Designing a nanobody against a Tsukamurella acyl carrier protein

The surface this nanobody covers is a mostly helical face of an acyl carrier protein from Tsukamurella, along with an adjoining loop. Hydrophobic side chains lie among polar ones there, with a run of acidic residues to one side. Every structure and binding outcome here is a computer prediction, and none comes from an experiment.

Target sequence: MEESIREIVARHGRLTRAISEVAGGDDLYSLGLTSHAAVNVMLAIEDRFAIEFPDSDMSKNTFGTMDSIVATVHRLAG

Starting nanobody: QVQLQESGGGLVQAGGSLRLSCAASGTISRIRLYGWYRQAPGKERELVAGIRSSGRTFYADSVKSRFTISRDNAKNTVYLQMNSLKPEDTAVYYCAAYFDTDDLSIYWGQGTQVTVSS

Structure prediction before any mutation:
Amino acid sequence: MEESIREIVARHGRLTRAISEVAGGDDLYSLGLTSHAAVNVMLAIEDRFAIEFPDSDMSKNTFGTMDSIVATVHRLAG
Amino acid sequence: QVQLQESGGGLVQAGGSLRLSCAASGTISRIRLYGWYRQAPGKERELVAGIRSSGRTFYADSVKSRFTISRDNAKNTVYLQMNSLKPEDTAVYYCAAYFDTDDLSIYWGQGTQVTVSS
């Protein structure tokens, strides 16, 4: 799960750093994630895991770190 | 191959209302999500509201309850109703369309200026 999400963030997140250098708690917005790129990351995750983010998980905080993304997807896919 | 045309921007006093429109043309059947974004001078473009092809909507916390996104499928037009406007809502507002493709292409309109005076 986490490896697939990291691949998606690397492909669509337009980060200033290689995904291998991103720790789980690093602030993705400080690393270059924009709000429109975060929506692309969300859409790619939805396709990959066959889930749909509810409105309550569509917050900026959800996409703030790799840890928060993975925790959210784990909860929605479960 | 999508064109997005925004309209409805302008100058309004605080507490006032505006309705923005975004007319879509081209290969619109492939659009899975429309978004409204805004960008104030010196700031990053930020999400305001979105509407999925299913009709489900979502909003940034800063505009929740004041702004309403909707669409008219017959006119291929997305609207942003903005009520109780504040000076901090001043920005260029952009319509965006997200395509149902492997690369998740985003198409942008030209933007429309909204200025809220105190």
């Amino acid at each position: 799960m986490e490896e697939s999400i990291r691949e998606i963030v690397a492909r669509h997140g337009r980060l200033t750093r290689a995904i291998s250098e991103v720790a789980g708690g690093d602030d993705l917005y400080s690393l270059g994630l924009t709000s429109h790129a975060a929506v692309n990351v969300m859409l790619a995750i939805e396709d990959r895991f066959a889930i749909e983010f509810p409105d309550s998980d569509m917050s900026k905080n959800t996409f703030g770190t790799m840890d928060s993304i993975v925790a959210t997807v784990h909860r929605l896919a479960g | 191959q999508v064109q997005l045309q925004e309209s409805g921007g302008g100058l309004v006093q605080a507490g006032g209302s505006l309705r923005l429109s975004c007319a879509a043309s081209g290969t619109i059947s492939r659009i899975r999500l429309y978004g409204w974004y805004r960008q104030a001078p010196g700031k990053e473009r930020e999400l305001v509201a979105g509407i999925r092809s299913s009709g489900r909507t979502f909003y940034a916390d800063s505009v929740k309850s004041r702004f309403t996104i909707s669409r008219d499928n017959a006119k291929n037009t997305v609207y942003l109703q903005m009520n109780s406007l504040k000076p901090e809502d001043t920005a260029v507002y952009y319509c965006a369309a997200y395509f149902d493709t492997d690369d998740l292409s985003i198409y942008w309109g030209q933007g429309t200026q909204v200025t809220v005076s105190s």

Residues are numbered sequentially along each chain, without an antibody numbering scheme. Mutations are always in the binder, and each variant is compared with the parent sequence, meaning the best design so far.

1. Q: The binder's Y98, in CDR3, hydrogen-bonds to the backbone of the target's H36 and rests against V39, N40 and L43. May I ask whether Y98D is bad news for binding? A: Yes, predicted binding is worse. The variant finds no reliable pose. Aspartate removes the ring and brings a charge to a partly hydrophobic patch, which probably accommodates it poorly.

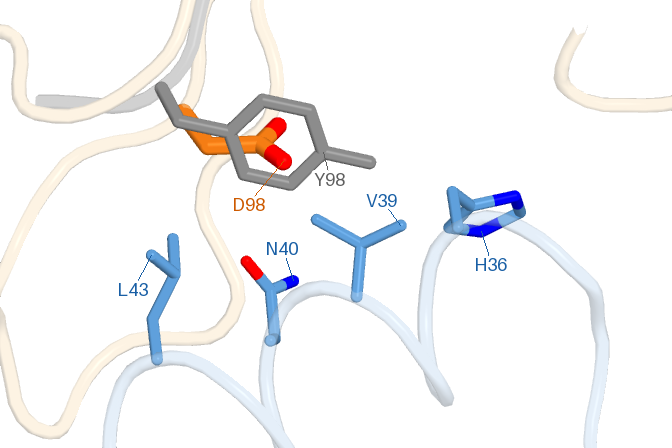
Y98D beside the target's H36, V39, N40 and L43, with the old side chain in gray, the new one in orange and target residues in blue. Throughout, dashed lines are the polar contacts of just the one model drawn; only those that persist from model to model count as bonds in the text.

2. Q: D103, in CDR3, only grazes the target's H12. Is D103T something I'd regret ordering? A: Not really; predicted binding is about the same. Threonine makes no lasting contact with the target, and the aspartate seems to contribute little in this parent. We keep D103.

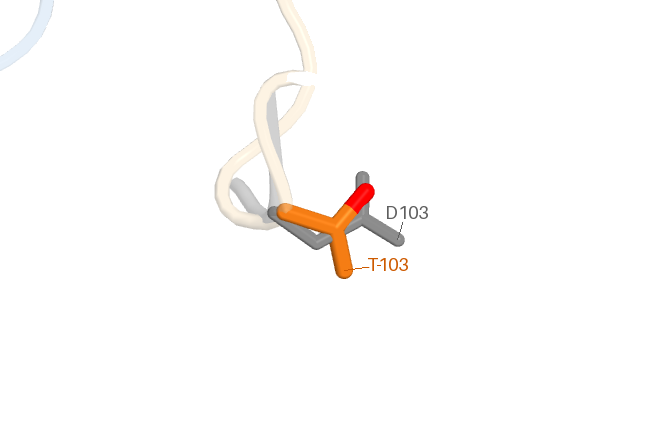
D103T, with no target residue close enough to be drawn.

3. Q: Return to Y98, which lies against the target's H36, V39, N40 and L43. Would Y98N disrupt binding? A: No, modelled binding looks essentially undisturbed. Asparagine hydrogen-bonds to N40 and touches L43, while the binder's R45 loses its backbone bond to S35 and I106 loses contact with N40. The new bond may offset these losses, and a neutral amide evidently fits better here than the similarly sized acid. The parent stays.

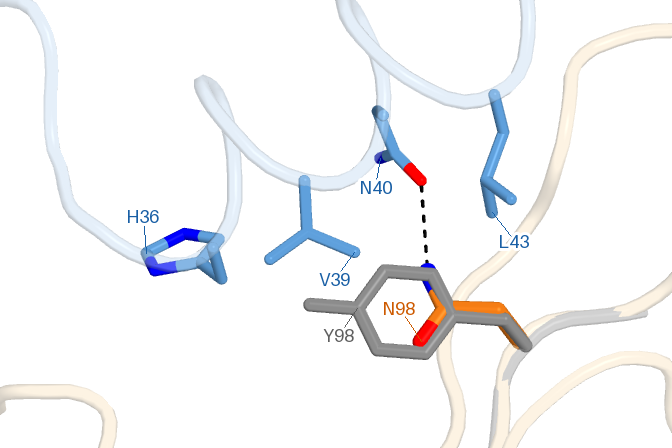
Y98N with the target's H36, V39, N40 and L43.

4. Q: L33, in CDR1, sits against the target's V39. In which direction does L33K push binding? A: Steeply downward, in the prediction. No dependable pose emerges. Although the target has acidic residues nearby, this position faces a hydrophobic side chain, and burying lysine's charge there is probably costly.

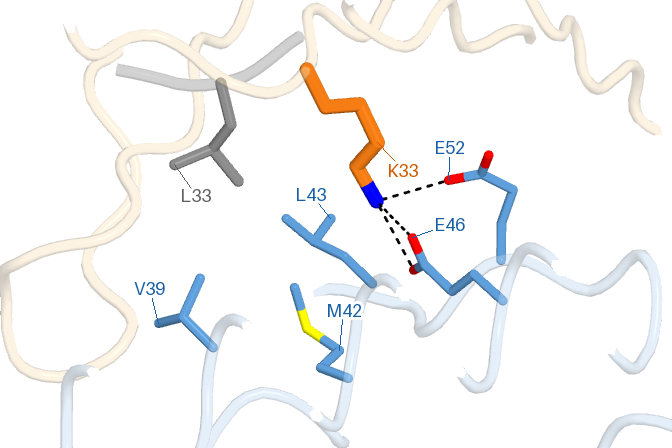
L33K near the target's V39, M42, L43, E46 and E52.

5. Q: F58, in CDR2, leans on the target's M58. If the parent sequence acquired F58R, which way would binding move? A: Downward, according to the model. Arginine touches both M58 and D55, but forms no salt bridge with the acid. An aromatic face is probably the better partner for methionine, and reaching an extra residue does not make up for losing it.

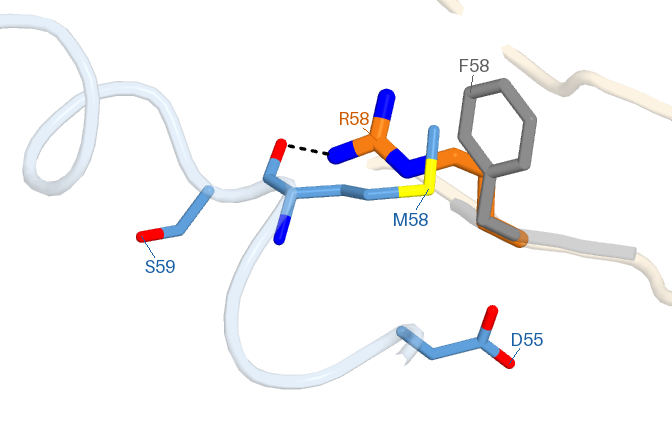
F58R with the target's D55, M58 and S59.

6. Q: I106, in CDR3, contacts the target's H36 and N40. How would you characterise the outcome of I106F? A: Impaired binding is predicted. Phenylalanine keeps only H36. The binder's F58 gains a contact with D55, but L33 leaves V39, L47 loses its backbone bond to S35, and Y98 loses its bond to H36. The ring may be too bulky to settle where isoleucine does.

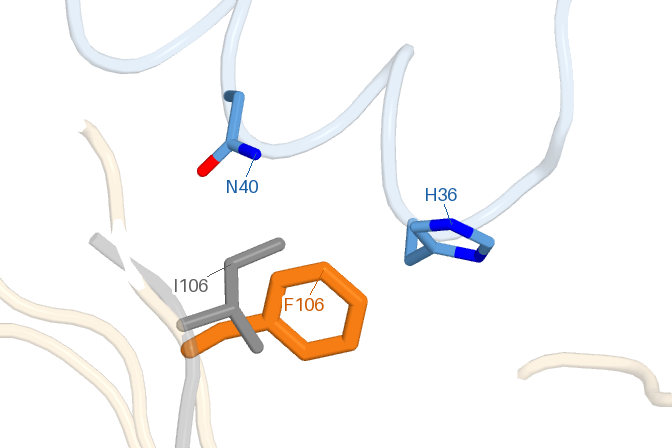
I106F beside the target's H36 and N40.

7. Q: Y98 still bonds to the target's H36 backbone and touches V39, N40 and L43. If you don't mind my asking, is Y98H bad news for binding? A: No, the prediction is good news. Histidine lies against H36, V39 and L43 and hydrogen-bonds to N40, while the binder's R32 gains a salt bridge with E46. A compact polar ring plausibly combines the packing of tyrosine with the hydrogen bond of asparagine. This variant becomes the parent sequence.

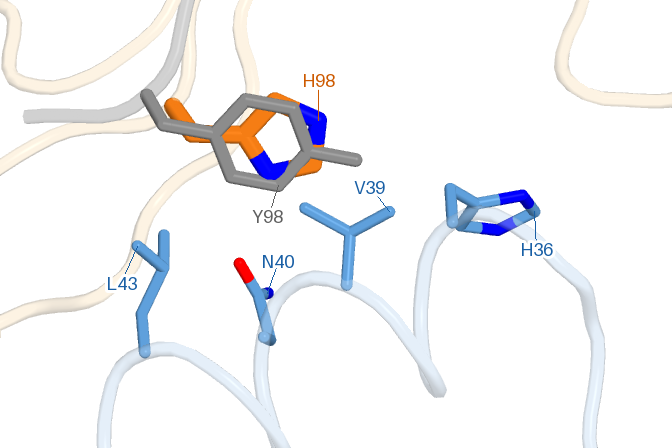
Y98H with the target's H36, V39, N40 and L43.

8. Q: H98 now touches the target's H36, V39 and L43 and bonds to N40. Would I regret ordering H98W? A: Probably; predicted binding gets much worse. Tryptophan still bonds to N40 and reaches V39 and L43, but it loses H36. The binder's L33 also leaves V39, and the backbone bonds from L47 to S35 and from L104 to N40 disappear. A bond to N40 is therefore not enough, and the double ring probably crowds its neighbours out of position.

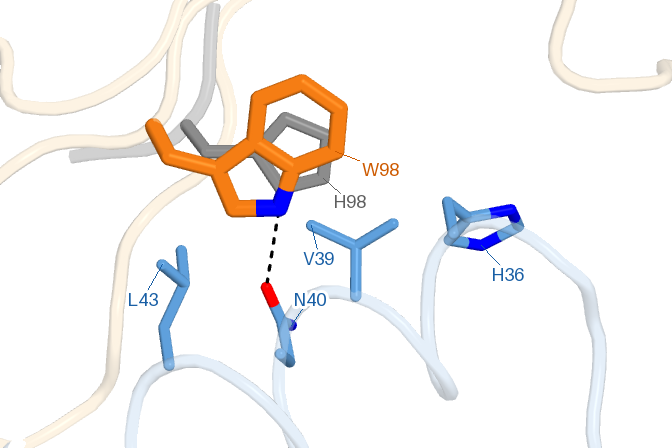
H98W with the target's H36, V39, N40 and L43.

9. Q: R32, in CDR1, lies along the target's L43 and forms salt bridges with E46 and D47. Would R32F disrupt binding? A: Yes, predicted binding is severely disrupted. The model cannot place this variant with confidence. Arginine offers a hydrocarbon stem to the leucine and a positive tip to the acids, and phenylalanine could replace only the first of these.

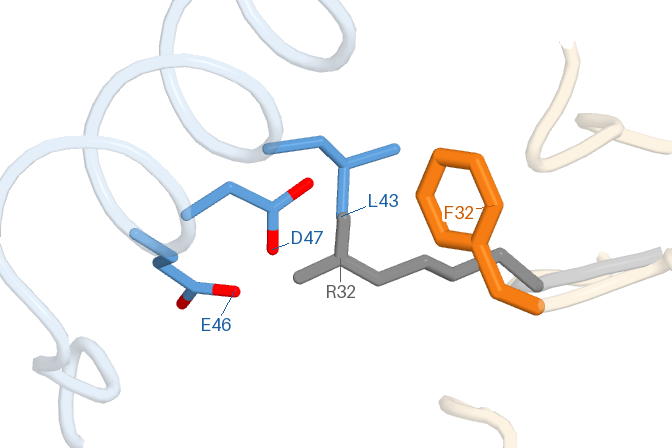
R32F, with the variant laid onto the earlier design's pose, beside the target's L43, E46 and D47.

10. Q: In the parent carrying H98, I106 still contacts the target's H36 and N40. In which direction does I106F push binding here? A: Downward, as modelled. Phenylalanine again keeps H36 and gives up N40, this time without losses elsewhere. Seeing this in both backgrounds suggests that the problem is the local fit of the ring.

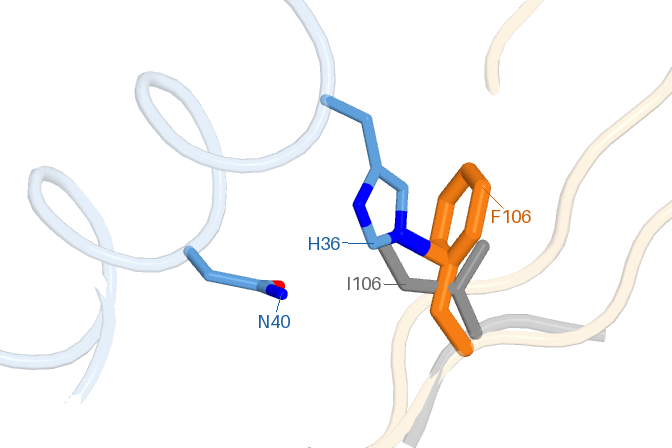
I106F in the H98 background, with the target's H36 and N40.

11. Q: L33 touches the target's V39, and T101 in CDR3 has no lasting contact. L104, also in CDR3, lies against H12, N40, L43 and A44, with a backbone bond to N40. Suppose the parent acquires L33I+T101S+L104Y: which way would binding move? A: Upward, the model predicts. Y104 keeps the leucine's contacts and adds a hydrogen bond to D47. I33 rests on L43 in place of V39, the binder's H98 lets go of L43, and S101 stays clear of the target. The bond to D47 is a plausible contributor, but this variant alone cannot divide the credit. All three mutations are carried forward.

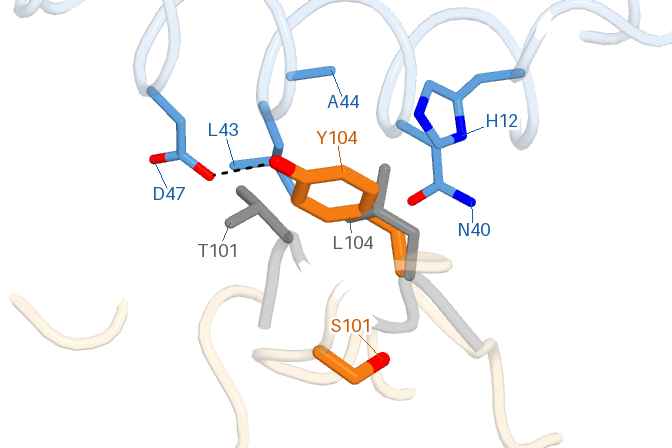
L104Y+T101S, with the target's H12, N40, L43, A44 and D47.

12. Q: R56, in CDR2, forms salt bridges with the target's E52 and D55. How would you characterise the outcome of R56K? A: Predicted binding is about unchanged. Lysine keeps the bridge to E52 and drops the one to D55. A positive charge near this acidic stretch may be sufficient without reaching both partners. We keep R56.

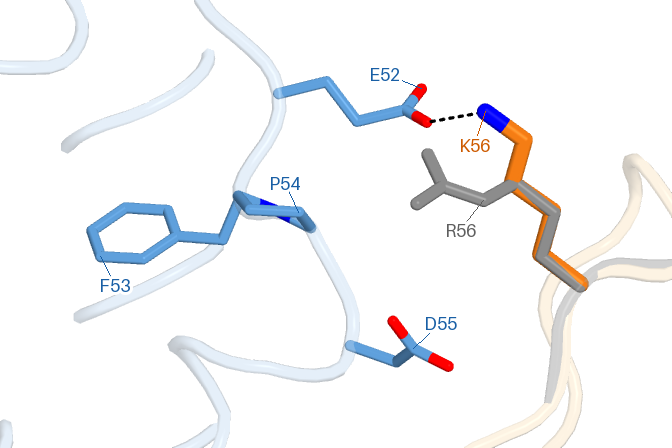
R56K beside the target's E52, F53, P54 and D55.

13. Q: R32 meets the target's L43, E46 and D47; Y104 covers H12, N40, L43 and A44 and bonds to N40 and D47; I106 touches H36 and N40. May I ask whether R32K+Y104Q+I106E is bad news? A: Yes, it is bad news for predicted binding. K32 keeps L43 but neither salt bridge. Q104 trades the tyrosine's contacts for hydrogen bonds to the backbone of R11 and to R14. E106 touches H36 and pairs with R14, and the binder's R52 gains a bridge to E52. These polar links apparently fail to repay what is lost along the helix, though no single mutation can be blamed.

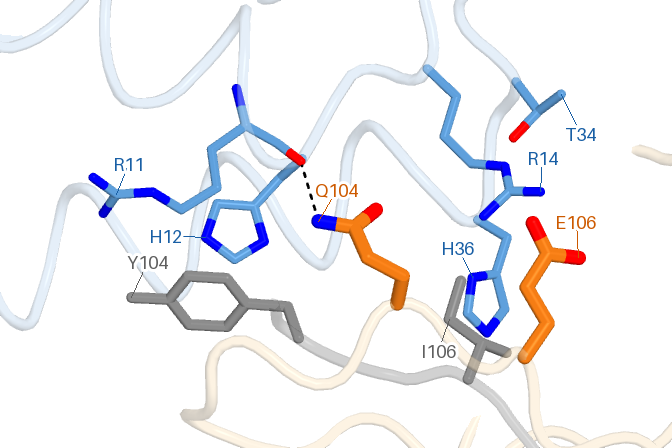
Y104Q+I106E, with the old binder laid onto the new pose, near the target's R11, H12, R14, T34 and H36.

14. Q: F99, in CDR3, makes no lasting contact with the target. Is F99T something I'd regret ordering? A: No, it improves predicted binding. Threonine makes no lasting contact either, but the binder's D103 now lies against the target's R11 and forms a salt bridge with it. The effect seems indirect, with the smaller residue perhaps letting the loop settle differently. F99T joins the parent sequence.

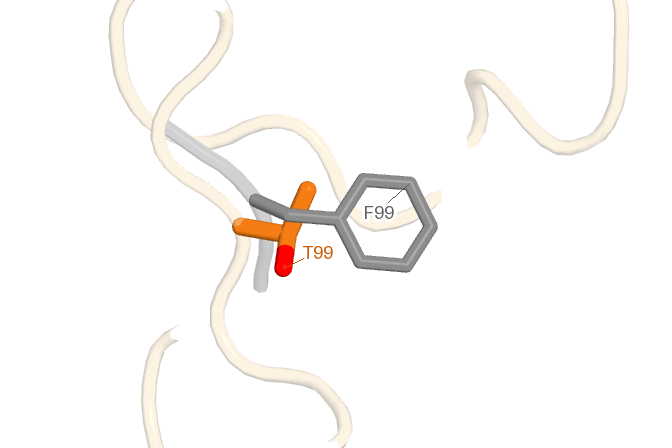
F99T, with no target residue near enough to be drawn.

15. Q: Y104 covers the target's H12, N40, L43 and A44 and bonds to N40 and D47. Would going back to leucine, Y104L, disrupt binding? A: Yes, and by a large margin in the prediction. Leucine touches the same patch and keeps the backbone bond to N40, but it has no hydroxyl for D47. The binder's D103 also loses R11, and new contacts from R52 to E52 and M58 do not compensate. This isolates the value of tyrosine in the present parent, where it probably both anchors to D47 and helps hold CDR3 in place.

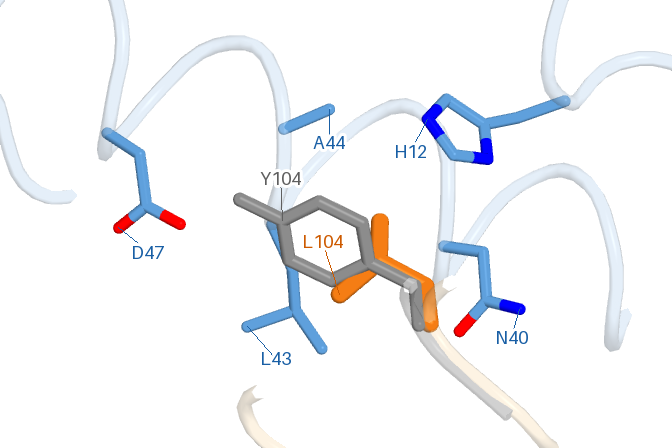
Y104L with the target's H12, N40, L43, A44 and D47.

16. Q: H98 touches the target's H36 and V39 and bonds to N40, Y104 spans from H12 to D47, and I106 meets H36 and N40. In which direction does H98T+Y104Q+I106S push binding? A: Far downward, as computed. T98 touches only L43, Q104 has no stable partner, and S106 hydrogen-bonds to H36. The binder's Y37 loses S35 and D103 loses R11, although R52 gains a bridge to E52. Smaller polar side chains probably leave too little of the helix covered, but their separate effects are unknown.

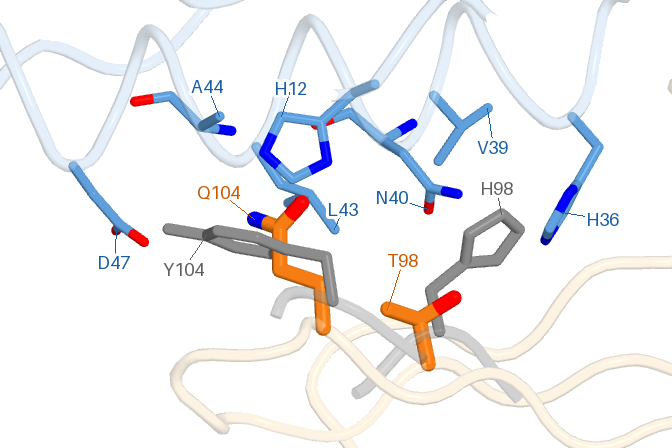
Y104Q+H98T, with the target's H12, H36, V39, N40, L43, A44 and D47.

17. Q: I33 rests against the target's L43. If the parent acquired I33T, which way would binding move? A: Downward, in the model. Threonine only brushes L43, and the binder's R52 shifts its packing from E52 to M42. Threonine is branched like isoleucine but shorter and more polar. Together with the lysine result, this suggests that the position needs a sizeable hydrophobic side chain.

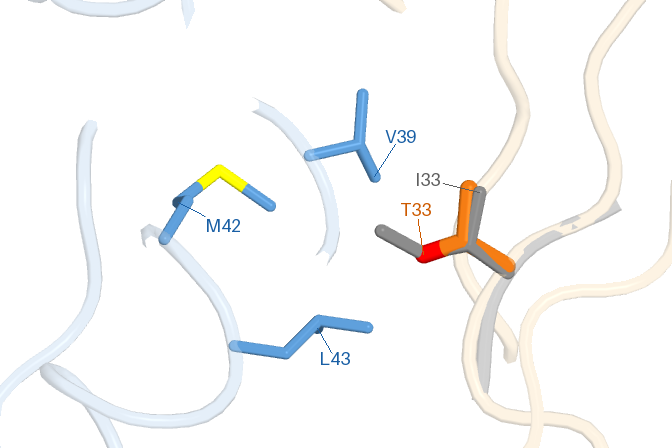
I33T near the target's V39, M42 and L43.

18. Q: T57, in CDR2, makes only glancing contact with the target's D55. How would you characterise the outcome of T57V? A: Essentially unchanged binding is predicted. Valine has nearly the same shape and stays just as peripheral, so the hydroxyl seems to matter little. We keep T57.

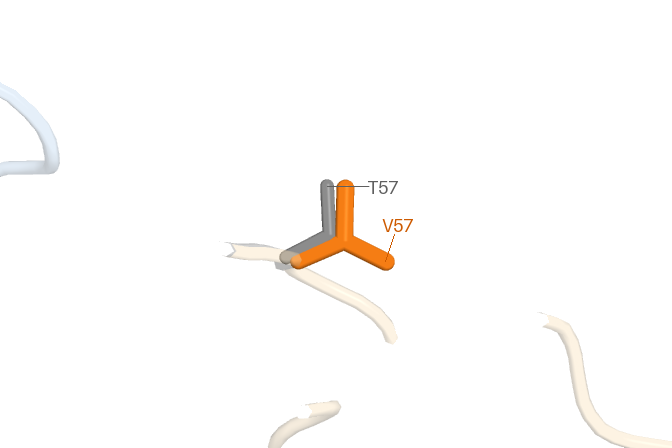
T57V, with no target residue within drawing distance.

The best design overall is the one from variant 14, which carries L33I+Y98H+F99T+T101S+L104Y. It is predicted to bind far better than the starting nanobody, and its interface is modelled with confidence.

Final nanobody: QVQLQESGGGLVQAGGSLRLSCAASGTISRIRIYGWYRQAPGKERELVAGIRSSGRTFYADSVKSRFTISRDNAKNTVYLQMNSLKPEDTAVYYCAAHTDSDDYSIYWGQGTQVTVSS

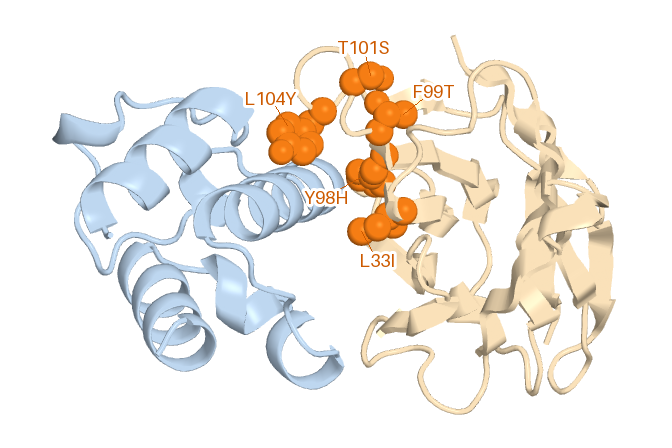
The whole final complex, with the target in pale blue, the binder in pale orange and the side chains that differ from the start as orange spheres.

What does this target want from a binder? The predictions favor close coverage of its helix from S35 to D47, by side chains that combine packing with a well-placed polar group. At binder position 98, that means a compact ring such as histidine, touching H36 and V39 and bonding to N40. At 104 it means tyrosine, covering H12, N40, L43 and A44 and reaching D47. Arginine at 32 serves both L43 and D47. Positions 33 and 106 suit an aliphatic residue such as isoleucine, and 58 does better with phenylalanine than arginine against the target's M58.

Around this core, the modelled binder meets the target's acidic E46, E52 and D55 with R52 and R56, and lysine also serves at 56. Threonine at 99 is favored over phenylalanine, apparently because it lets D103 pair with the target's R11. The framework residues Y37, R45, L47 and W108 hold the target's S35 and H36, though none of them is varied here.

The predictions argue against lysine or threonine at 33, aspartate or tryptophan at 98, phenylalanine at 32 or 106, and a return to leucine at 104. They also disfavor swapping several of the helix-facing side chains for small or flexible polar ones at once, even when new hydrogen bonds or salt bridges appear.